Side-chain substitutions in a minibinder for 4'-phosphopantetheinyl transferase

The target is a 4'-phosphopantetheinyl transferase from Bacillaceae.

Target sequence: MNVYAVKIPEELSDYEFANYLKGITNERKEELVNNLDRTESIRSLFGILLIQQVLYEKGININNISFCYNDYGKPFLYGQNTVHFNISHSGEWVVCATDILPIGIDIEKIKPIDLKIAKLFFSKEEYEFIKSMPNRTKLFTFYEYWTLKESYVKAVGKGLSIPLDSFSILNNKDMYFLKGEHKSKYYFYQPKFNECYALALCTQNSVRDFKITYFKYKNLIH

Starting binder sequence: MSESERNKKLRKEYKEILKEVIEFVLEQAKEIGATEEQIKKVEELGDAYLKKADKKNFPFINYYSILMDYIFRFEKVIFNYKNDDDYFKLN

Predicted starting complex, target first:
């Protein structure tokens, strides 16, 4: 399991944006060019550039790669089967995770929210746990569970067919696991990252150590 | 399943969830005494997000993040704060 991060610019000039677009395939260009939300386009653009940079460093020829989507909208790499990946972006950050087995990653900038919304997305058990936390930590705990649950759904790759409230993640001494699985086939990780963000990973691979590799956006191949 | 059939299924599922979220936030707005103007703005945001899901290139894998973005914009309308930093200073 490897984790990669890039801090992205808030804005790009039209010239800069067009220049970075040269680094991606024509199929992916069409997805970005017609997007009216420039901020989301920048995040998506650097998501593509980040995974391409990662594949280049792994010795995989990015010119022979096609991004495809499974029946649930999860992107995957056509033409090879040794790299599973997942991408997430929030705020100023784009993150990518890779593994030899299916993997999910989710990042969320911690923002104000009415925590009653957790009733819609969390199991009763998870909601009660969040309510039990000290007030000063409830918001962060909400985003911790949100990112853990999203990372699982993304690792499975079945999207909306797995409602977030249909399963429970339990915490035992800062080890997270799925309720009712005696031997979990999925492992959860929360690396140190940035106090303004929640970041979680879910993989089928049991990993002891990993580091976040940081890129500067200007240094991405484009 | 064809890409068109997959996208129709994903769009339907997402819009059902978004409608549930819109109903939930509207009930919360009424419970806390939001003005008619604030409620109208939240409804207009909800309608805009519903229309966004009909776009050809809608990023279905990111739908939970988009739901979170809608909920965040609801909070801004109701609590009348200008940016995230203002909220974190209060907490």
């Amino acid at each position: 399991m490897n984790v990669y991060a890039v801090k992205i610019p808030e804005e790009l000039s039209d010239y800069e944006f067009a220049n970075y677009l040269k680094g991606i395939t024509n199929e992916r260009k069409e997805e970005l060019v017609n997007n009216l939300d420039r901020t989301e386009s920048i995040r998506s653009l650097f998501g593509i550039l980040l995974i391409q940079q990662v594949l280049y460093e792994k010795g995989i020829n990015i010119n022979n790669i096609s991004f495809c989507y499974n029946d649930y909208g999860k992107p995957f790499l056509y033409g090879q089967n040794t790299v599973h990946f997942n991408i997430s972006h929030s705020g100023e950050w784009v993150v990518c995770a890779t593994d030899i087995l299916p993997i999910g990653i989710d990042i969320e900038k911690i923002k104000p929210i009415d925590l009653k919304i957790a009733k819609l997305f969390f199991s009763k058990e998870e909601y009660e746990f969040i309510k039990s936390m000290p007030n000063r930590t409830k918001l962060f705990t909400f985003y911790e569970y949100w990112t853990l649950k999203e990372s699982y759904v993304k690792a499975v790759g079945k999207g909306l067919s797995i409602p977030l409230d249909s399963f429970s993640i339990l915490n035992n001494k800062d080890m997270y696991f799925l309720k009712g699985e005696h031997k979990s086939k999925y492992y959860f990780y929360q690396p140190k990252f940035n106090e303004c963000y929640a970041l979680a990973l879910c993989t089928q691979n049991s990993v002891r150590d990993f580091k976040i590799t940081y890129f500067k956006y200007k240094n991405l191949i484009h | 399943m064809s890409e068109s059939e997959r996208n129709k299924k994903l769009r339907k599922e997402y819009k059902e969830i978004l409608k549930e979220v819109i109903e939930f936030v509207l009930e919360q707005a009424k419970e806390i005494g939001a003005t008619e103007e604030q409620i109208k703005k939240v409804e207009e945001l909800g309608d805009a997000y519903l229309k966004k899901a009909d776009k050809k290139n809608f990023p279905f894998i990111n739908y939970y993040s988009i739901l979170m973005d809608y909920i965040f914009r609801f909070e801004k309308v109701i609590f009348n704060y200008k940016n995230d930093d203002d909220y974190f200073k209060l907490n």

All the structures and outcomes here are computed, coming from predicted complexes judged at the interface, and none is measured.

The first mutant, Glu23Asp with Ile61Asn, ranks far better than the starting design and becomes the reference. Binder position 23 makes no lasting contact in either form. In a binder loop, Ile61 rests against target Gly73 and Lys74, whereas Asn61 only grazes that region. Elsewhere, binder Asp69 gains a salt bridge to target Lys111, and binder Met68 trades target Ile113 for Glu108. A small polar residue at 61 may let the neighboring helix settle differently, though the two substitutions are not tested separately.

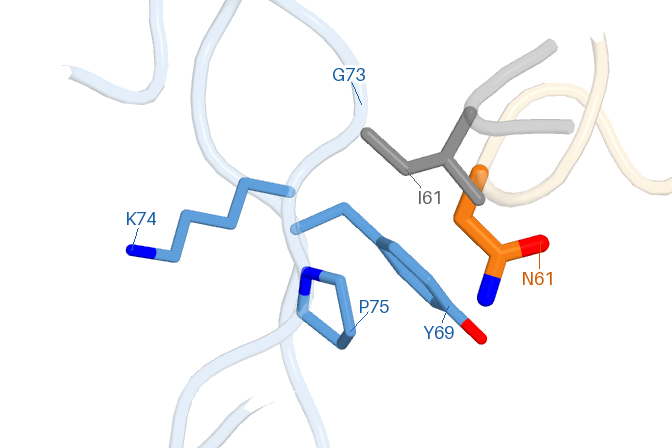
Ile61Asn near target Tyr69, Gly73, Lys74 and Pro75, with the old side chain gray, the new one orange and target residues blue. Here and below, any dashes link polar atoms that lie close in one sampled model; the text counts only contacts that most of the models share.

With Glu31Asp, Lys55Glu and Asn61Tyr, the design is expected to be a weaker binder than the reference. Binder positions 31 and 55 lose faint contacts with target Lys116 and Asn35, respectively. Tyr61 spreads over target Gly73, Lys74, Pro75 and Lys154 and hydrogen bonds to Asn86. That looks like a fuller interface, so the contacts do not readily explain the decline.

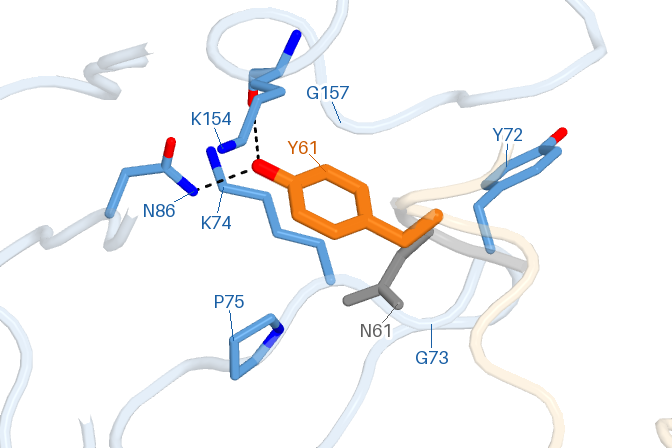
Asn61Tyr near target Gly73, Lys74, Pro75, Asn86 and Lys154, with the old binder overlaid on the new pose.

Pairing Tyr64Val with Tyr87Glu gives a mutant that ranks far worse. Tyr64, on the binder's third helix, fills a site made of target Phe121, Trp146, Glu150, Leu160 and Leu164. Valine no longer reaches Phe121 or Leu160 and has no polar group to offer Glu150. In the fourth helix, Glu87 gives up the tyrosine's contact with target Pro112. The pose shifts, plausibly because two separate supports are trimmed at once.

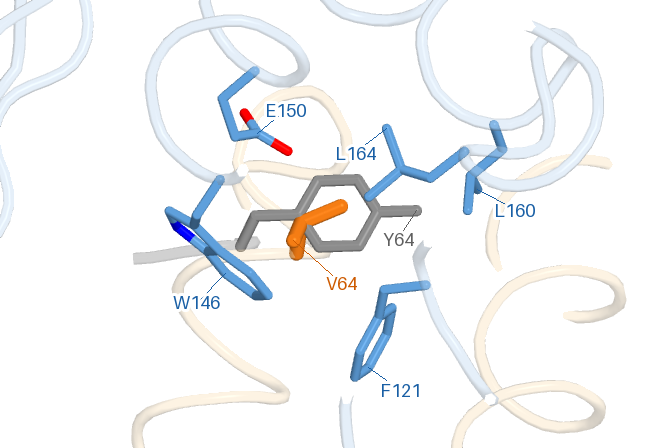
Tyr64Val among target Phe121, Trp146, Glu150, Leu160 and Leu164.

The Glu31Trp, Tyr64Arg mutant is predicted to be a much weaker binder. Trp31 merely brushes target Lys116, as the glutamate does. Arg64 loses target Phe121 and Leu160 but forms a salt bridge with Glu150 and a hydrogen bond to the Ile162 backbone. Those sensible interactions leave the size of the drop unexplained. The cost could lie in fitting arginine's broad tip or in leaving a tryptophan largely unused.

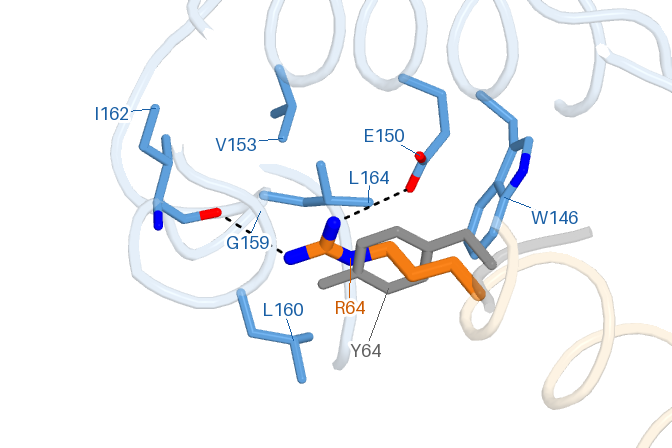
Tyr64Arg beside target Trp146, Glu150, Ile162 and Leu164.

Val21Trp and Lys55Tyr together rank worse than the reference. On the binder's first helix, Trp21 adds target Leu120 to the valine's contact with Phe121, while Tyr55 finds target Leu36. However, binder Leu67 comes away from target Phe121, and binder Gln28 loses its hydrogen bond to target Asp114. The bulky indole may be displacing its neighbors on this hydrophobic patch.

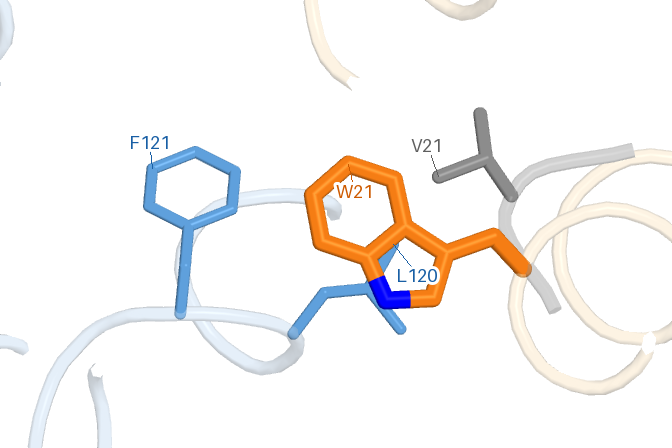
Val21Trp next to target Leu120 and Phe121.

A mutant carrying Asp23Glu, Asn57Tyr and Ser65Ala is expected to be a weaker binder. Position 23 still has no steady partner. Binder Asn57 hydrogen bonds to the backbone of target Glu31, while Tyr57 lies against target Glu30 and Glu31 and hydrogen bonds to Glu30. Alanine lacks the hydroxyl that links binder Ser65 to target Glu108, and the salt bridge to target Lys111 also disappears. These polar losses may outweigh whatever the tyrosine adds.

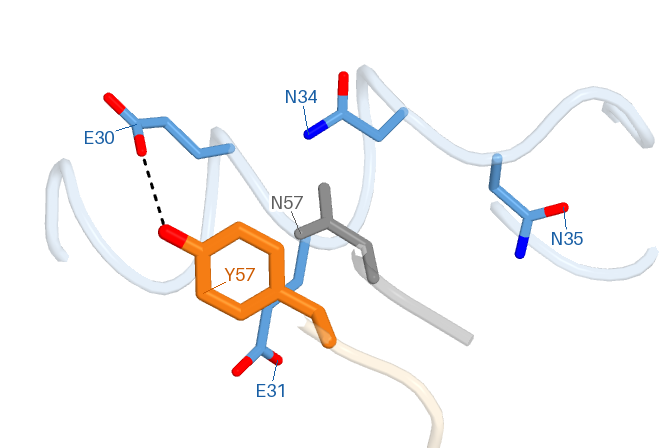
Asn57Tyr alongside target Glu30, Glu31, Asn34 and Asn35.

Combining Glu75Leu, Tyr81Met and Tyr87Leu ranks far worse, and the complex cannot be modelled reliably. In the reference, binder Glu75 touches target Ile113 and hydrogen bonds to the Asp114 backbone, and both tyrosines lean on target Pro112. Aromatic rings stack well against proline, and a leucine side chain cannot hydrogen bond, so the mutant probably loosens the hold on this target loop in several places.

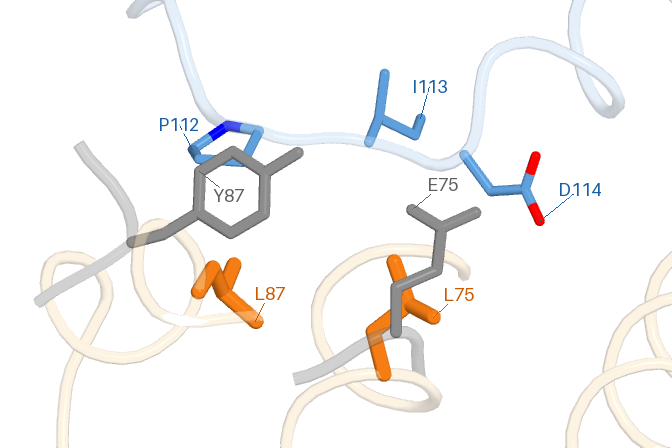
Glu75Leu and Tyr87Leu by target Pro112, Ile113 and Asp114.

Met1Tyr, Phe24Leu and Tyr64His yield a design that ranks worse. The binder's N-terminal residue only skims target Asp71 either way. Leu24 keeps target Ile117 and Leu120 but falls short of Lys116, which the phenylalanine covers. His64 hydrogen bonds to target Glu150 while losing Phe121 and Leu160. Thinner coverage of the target helix around Ile117 is one possible cause.

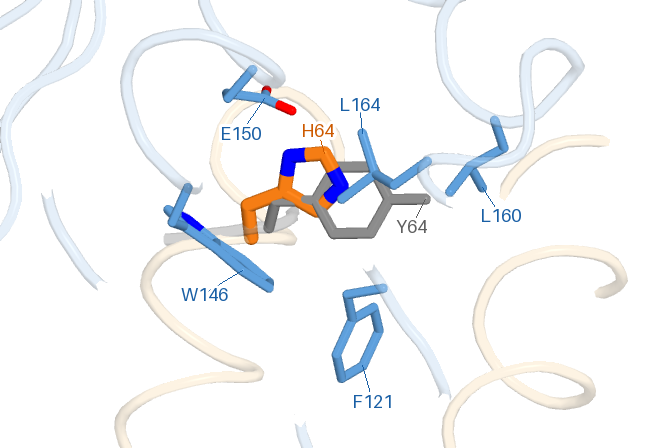
Tyr64His amid target Phe121, Trp146, Glu150, Leu160 and Leu164.

Next, Gln28Leu with Tyr81Ile is predicted to be a weaker binder. Gln28, in the binder's first helix, hydrogen bonds to target Asp114, whereas leucine just puts hydrocarbon beside that carboxylate. Ile81 loses the tyrosine's contact with target Pro112. Both substitutions remove suitable partners for the same target loop, and either could be responsible.

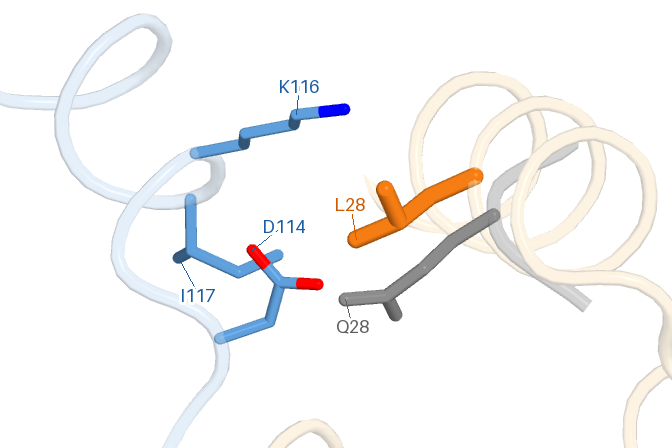
Gln28Leu near target Asp114, Lys116 and Ile117.

Shortening side chains with Glu13Asp, Glu31Asp and Ile71Val makes the design rank worse. Asp13 still meets target Leu160, but Asp31 loses the glutamate's slight contact with target Lys116. On the binder's third helix, Ile71 touches target Ile117 and Phe121, while Val71 sits against Ile113 and Ile117. Valine seems too short to reach Phe121, which may leave this hydrophobic site underfilled.

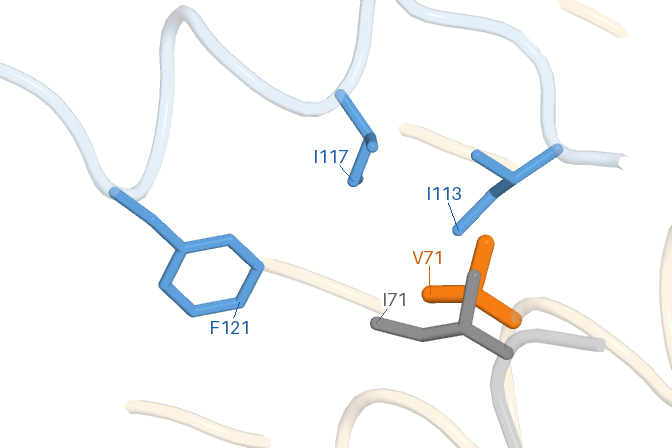
Ile71Val facing target Ile113, Ile117 and Phe121.

The mutant with Phe24Leu, Glu31Lys and Asp69Tyr is expected to be a far weaker binder. This time Leu24 holds only target Leu120, losing Lys116 and Ile117. Lys31 finds no partner and has the same charge as nearby target Lys116. Binder Tyr69 replaces the salt bridge to target Lys111 with a hydrogen bond to target Asp37. Reduced hydrophobic contact and poorer charge pairing probably add up.

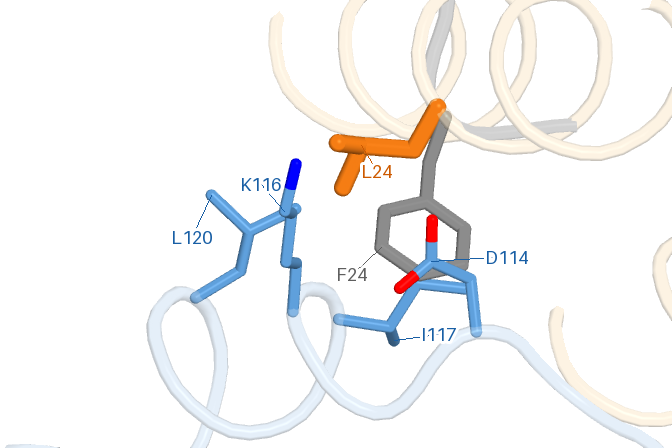
Phe24Leu near target Lys116, Ile117 and Leu120, with the old binder superimposed on the new pose.

Lys9Leu, Pro59Thr and Met68Ser in combination rank far worse, leaving no trustworthy model of the complex. Binder Lys9 and Pro59 have only glancing contacts, with target Tyr72 and Glu40. Binder Met68, by contrast, reaches into an aromatic pocket of target Phe142, Tyr143 and Trp146. A small polar serine would leave that pocket mostly empty, making it the likeliest culprit, although losing the proline could also alter the binder's loop.

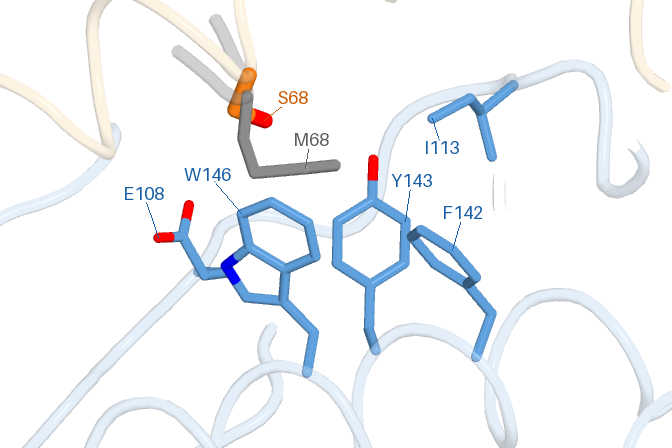
Met68Ser at target Glu108, Ile113, Phe142, Tyr143 and Trp146.

For Asn61Val plus Ser65Pro, the prediction is a much weaker binder with no dependable placement on the target. Valine returns a branched hydrophobic side chain to binder position 61, near target Gly73. Proline removes the hydroxyl that bonds to target Glu108, and because it lacks a backbone NH, it may also distort the binder's third helix.

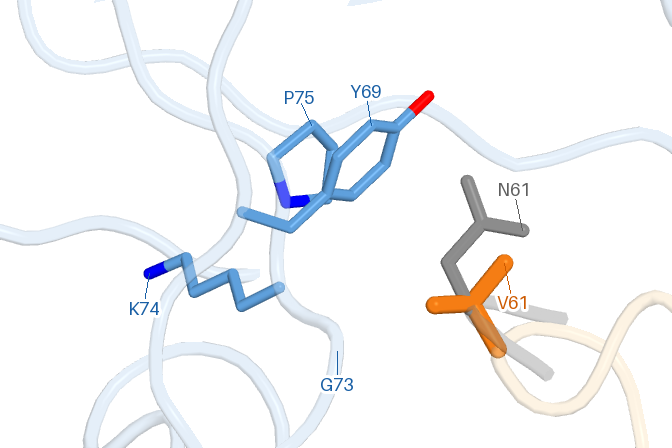
Asn61Val close to target Tyr69, Gly73, Lys74 and Pro75.

Gln28Tyr with Phe72Asp ranks worse than the reference. Tyr28 preserves the hydrogen bond to target Asp114 and adds contact with Lys116, although binder Phe24 loses its own contact with that lysine. On the third helix, Phe72 lies across target Lys111 and Pro112, which Asp72 hardly reaches. The aspartate is probably too short for this site, despite a charge that complements lysine.

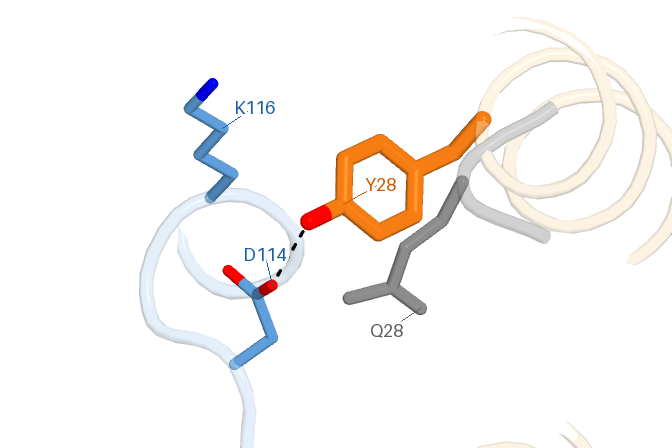
Gln28Tyr beside target Asp114 and Lys116.

The Asn57Tyr, Tyr64Lys, Glu75Thr mutant ranks better and becomes the new reference. Tyr57 exchanges a backbone hydrogen bond for contact with target Glu30, Glu31 and Asn34. Lys64 lays its hydrocarbon chain against target Trp146 and Leu164 and forms a salt bridge with Glu150. Thr75 keeps the hydrogen bond to the target Asp114 backbone without bringing a negative charge near that aspartate.

No single substitution can take the credit, since Tyr57 also appears in a mutant that ranks worse, and Arg64 makes the same salt bridge in another. Lysine gives up target Phe121 and Leu160 just as valine, arginine and histidine do, so that loss alone cannot decide the outcome.

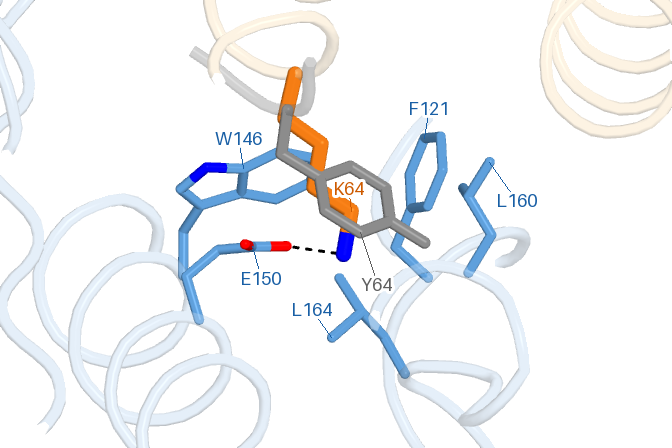
Tyr64Lys surrounded by target Phe121, Trp146, Glu150, Leu160 and Leu164.

Adding Ile17Leu and Phe72Gln gives a design expected to be a stronger binder, and it takes over as the reference. Leu17, on the binder's first helix, has only light contact with target Phe121 and Leu160, where isoleucine rests firmly on Leu160. Gln72 lets go of target Pro112 but stays against Lys111 and hydrogen bonds to Tyr143, while binder Phe88 picks up Pro112. Glutamine seems to offer both the reach that aspartate lacks and a polar tip.

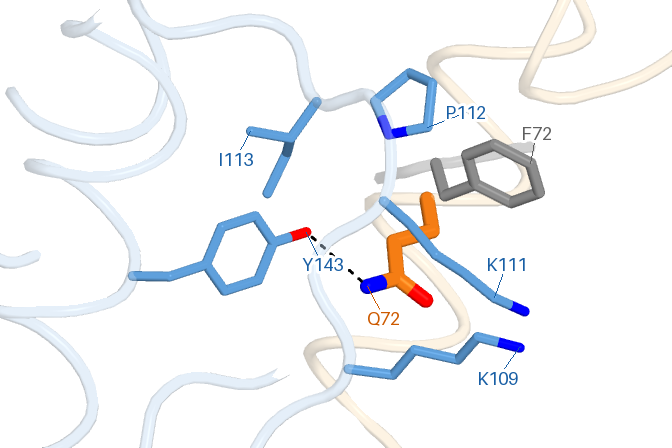
Phe72Gln near target Lys111, Pro112 and Tyr143.

With Glu20Asp, Ile71Thr and Gln72Met, the mutant ranks far worse than this reference. Asp20 nearly loses the glutamate's contact with target Leu120. Thr71, like valine earlier, misses target Phe121, and it brings a hydroxyl into a hydrophobic site. Met72 stays against target Lys111 but loses the hydrogen bond to Tyr143. All of these could contribute.

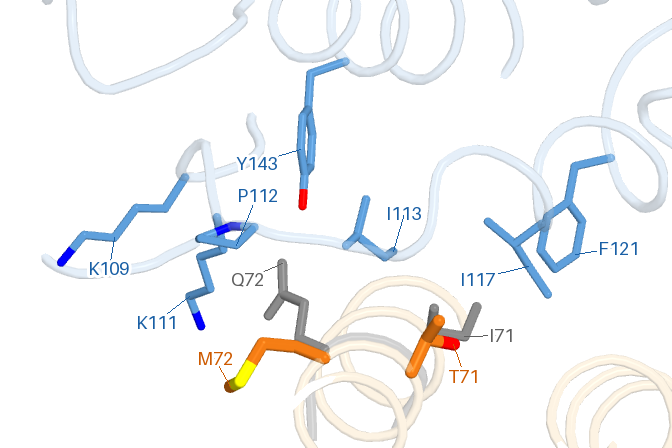
Gln72Met and Ile71Thr near target Lys111, Ile113, Ile117, Phe121 and Tyr143.

The best design overall carries Ile17Leu, Glu23Asp, Asn57Tyr, Ile61Asn, Tyr64Lys, Phe72Gln and Glu75Thr. It ranks far better than the start, and its interface is predicted with confidence.

Final binder sequence: MSESERNKKLRKEYKELLKEVIDFVLEQAKEIGATEEQIKKVEELGDAYLKKADKKYFPFNNYKSILMDYIQRFTKVIFNYKNDDDYFKLN

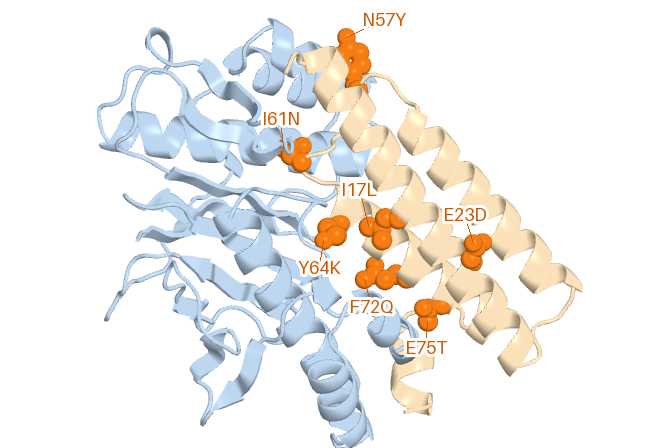
The whole final complex, with the target pale blue, the binder pale orange and side chains that differ from the start as orange spheres.

For this target, the predictions favor a hydrophobic center with well-fitted side chains. That means binder Met68 in the pocket of target Phe142, Tyr143 and Trp146, and binder Val21, Phe24, Leu67 and Ile71 over target Ile117, Leu120 and Phe121. They also favor aromatic rings at binder positions 81, 87 and 88 around target Pro112.

Around that center, the preferred binder residues are polar ones of suitable length: Lys64 for target Glu150, Gln72 for target Tyr143, neutral Thr75 for the target Asp114 backbone, and a small Asn61 near target Tyr69. Binder Tyr57 appears compatible with the target helix at Glu30 to Asn34.

The changes to avoid, judging from mutants that all combine substitutions, are shrinking binder positions 24, 68 or 71, removing the rings at 81 and 87, crowding 21 with tryptophan, putting aspartate at 72, and placing proline at 65. An added contact or salt bridge is not enough by itself to make a design rank better.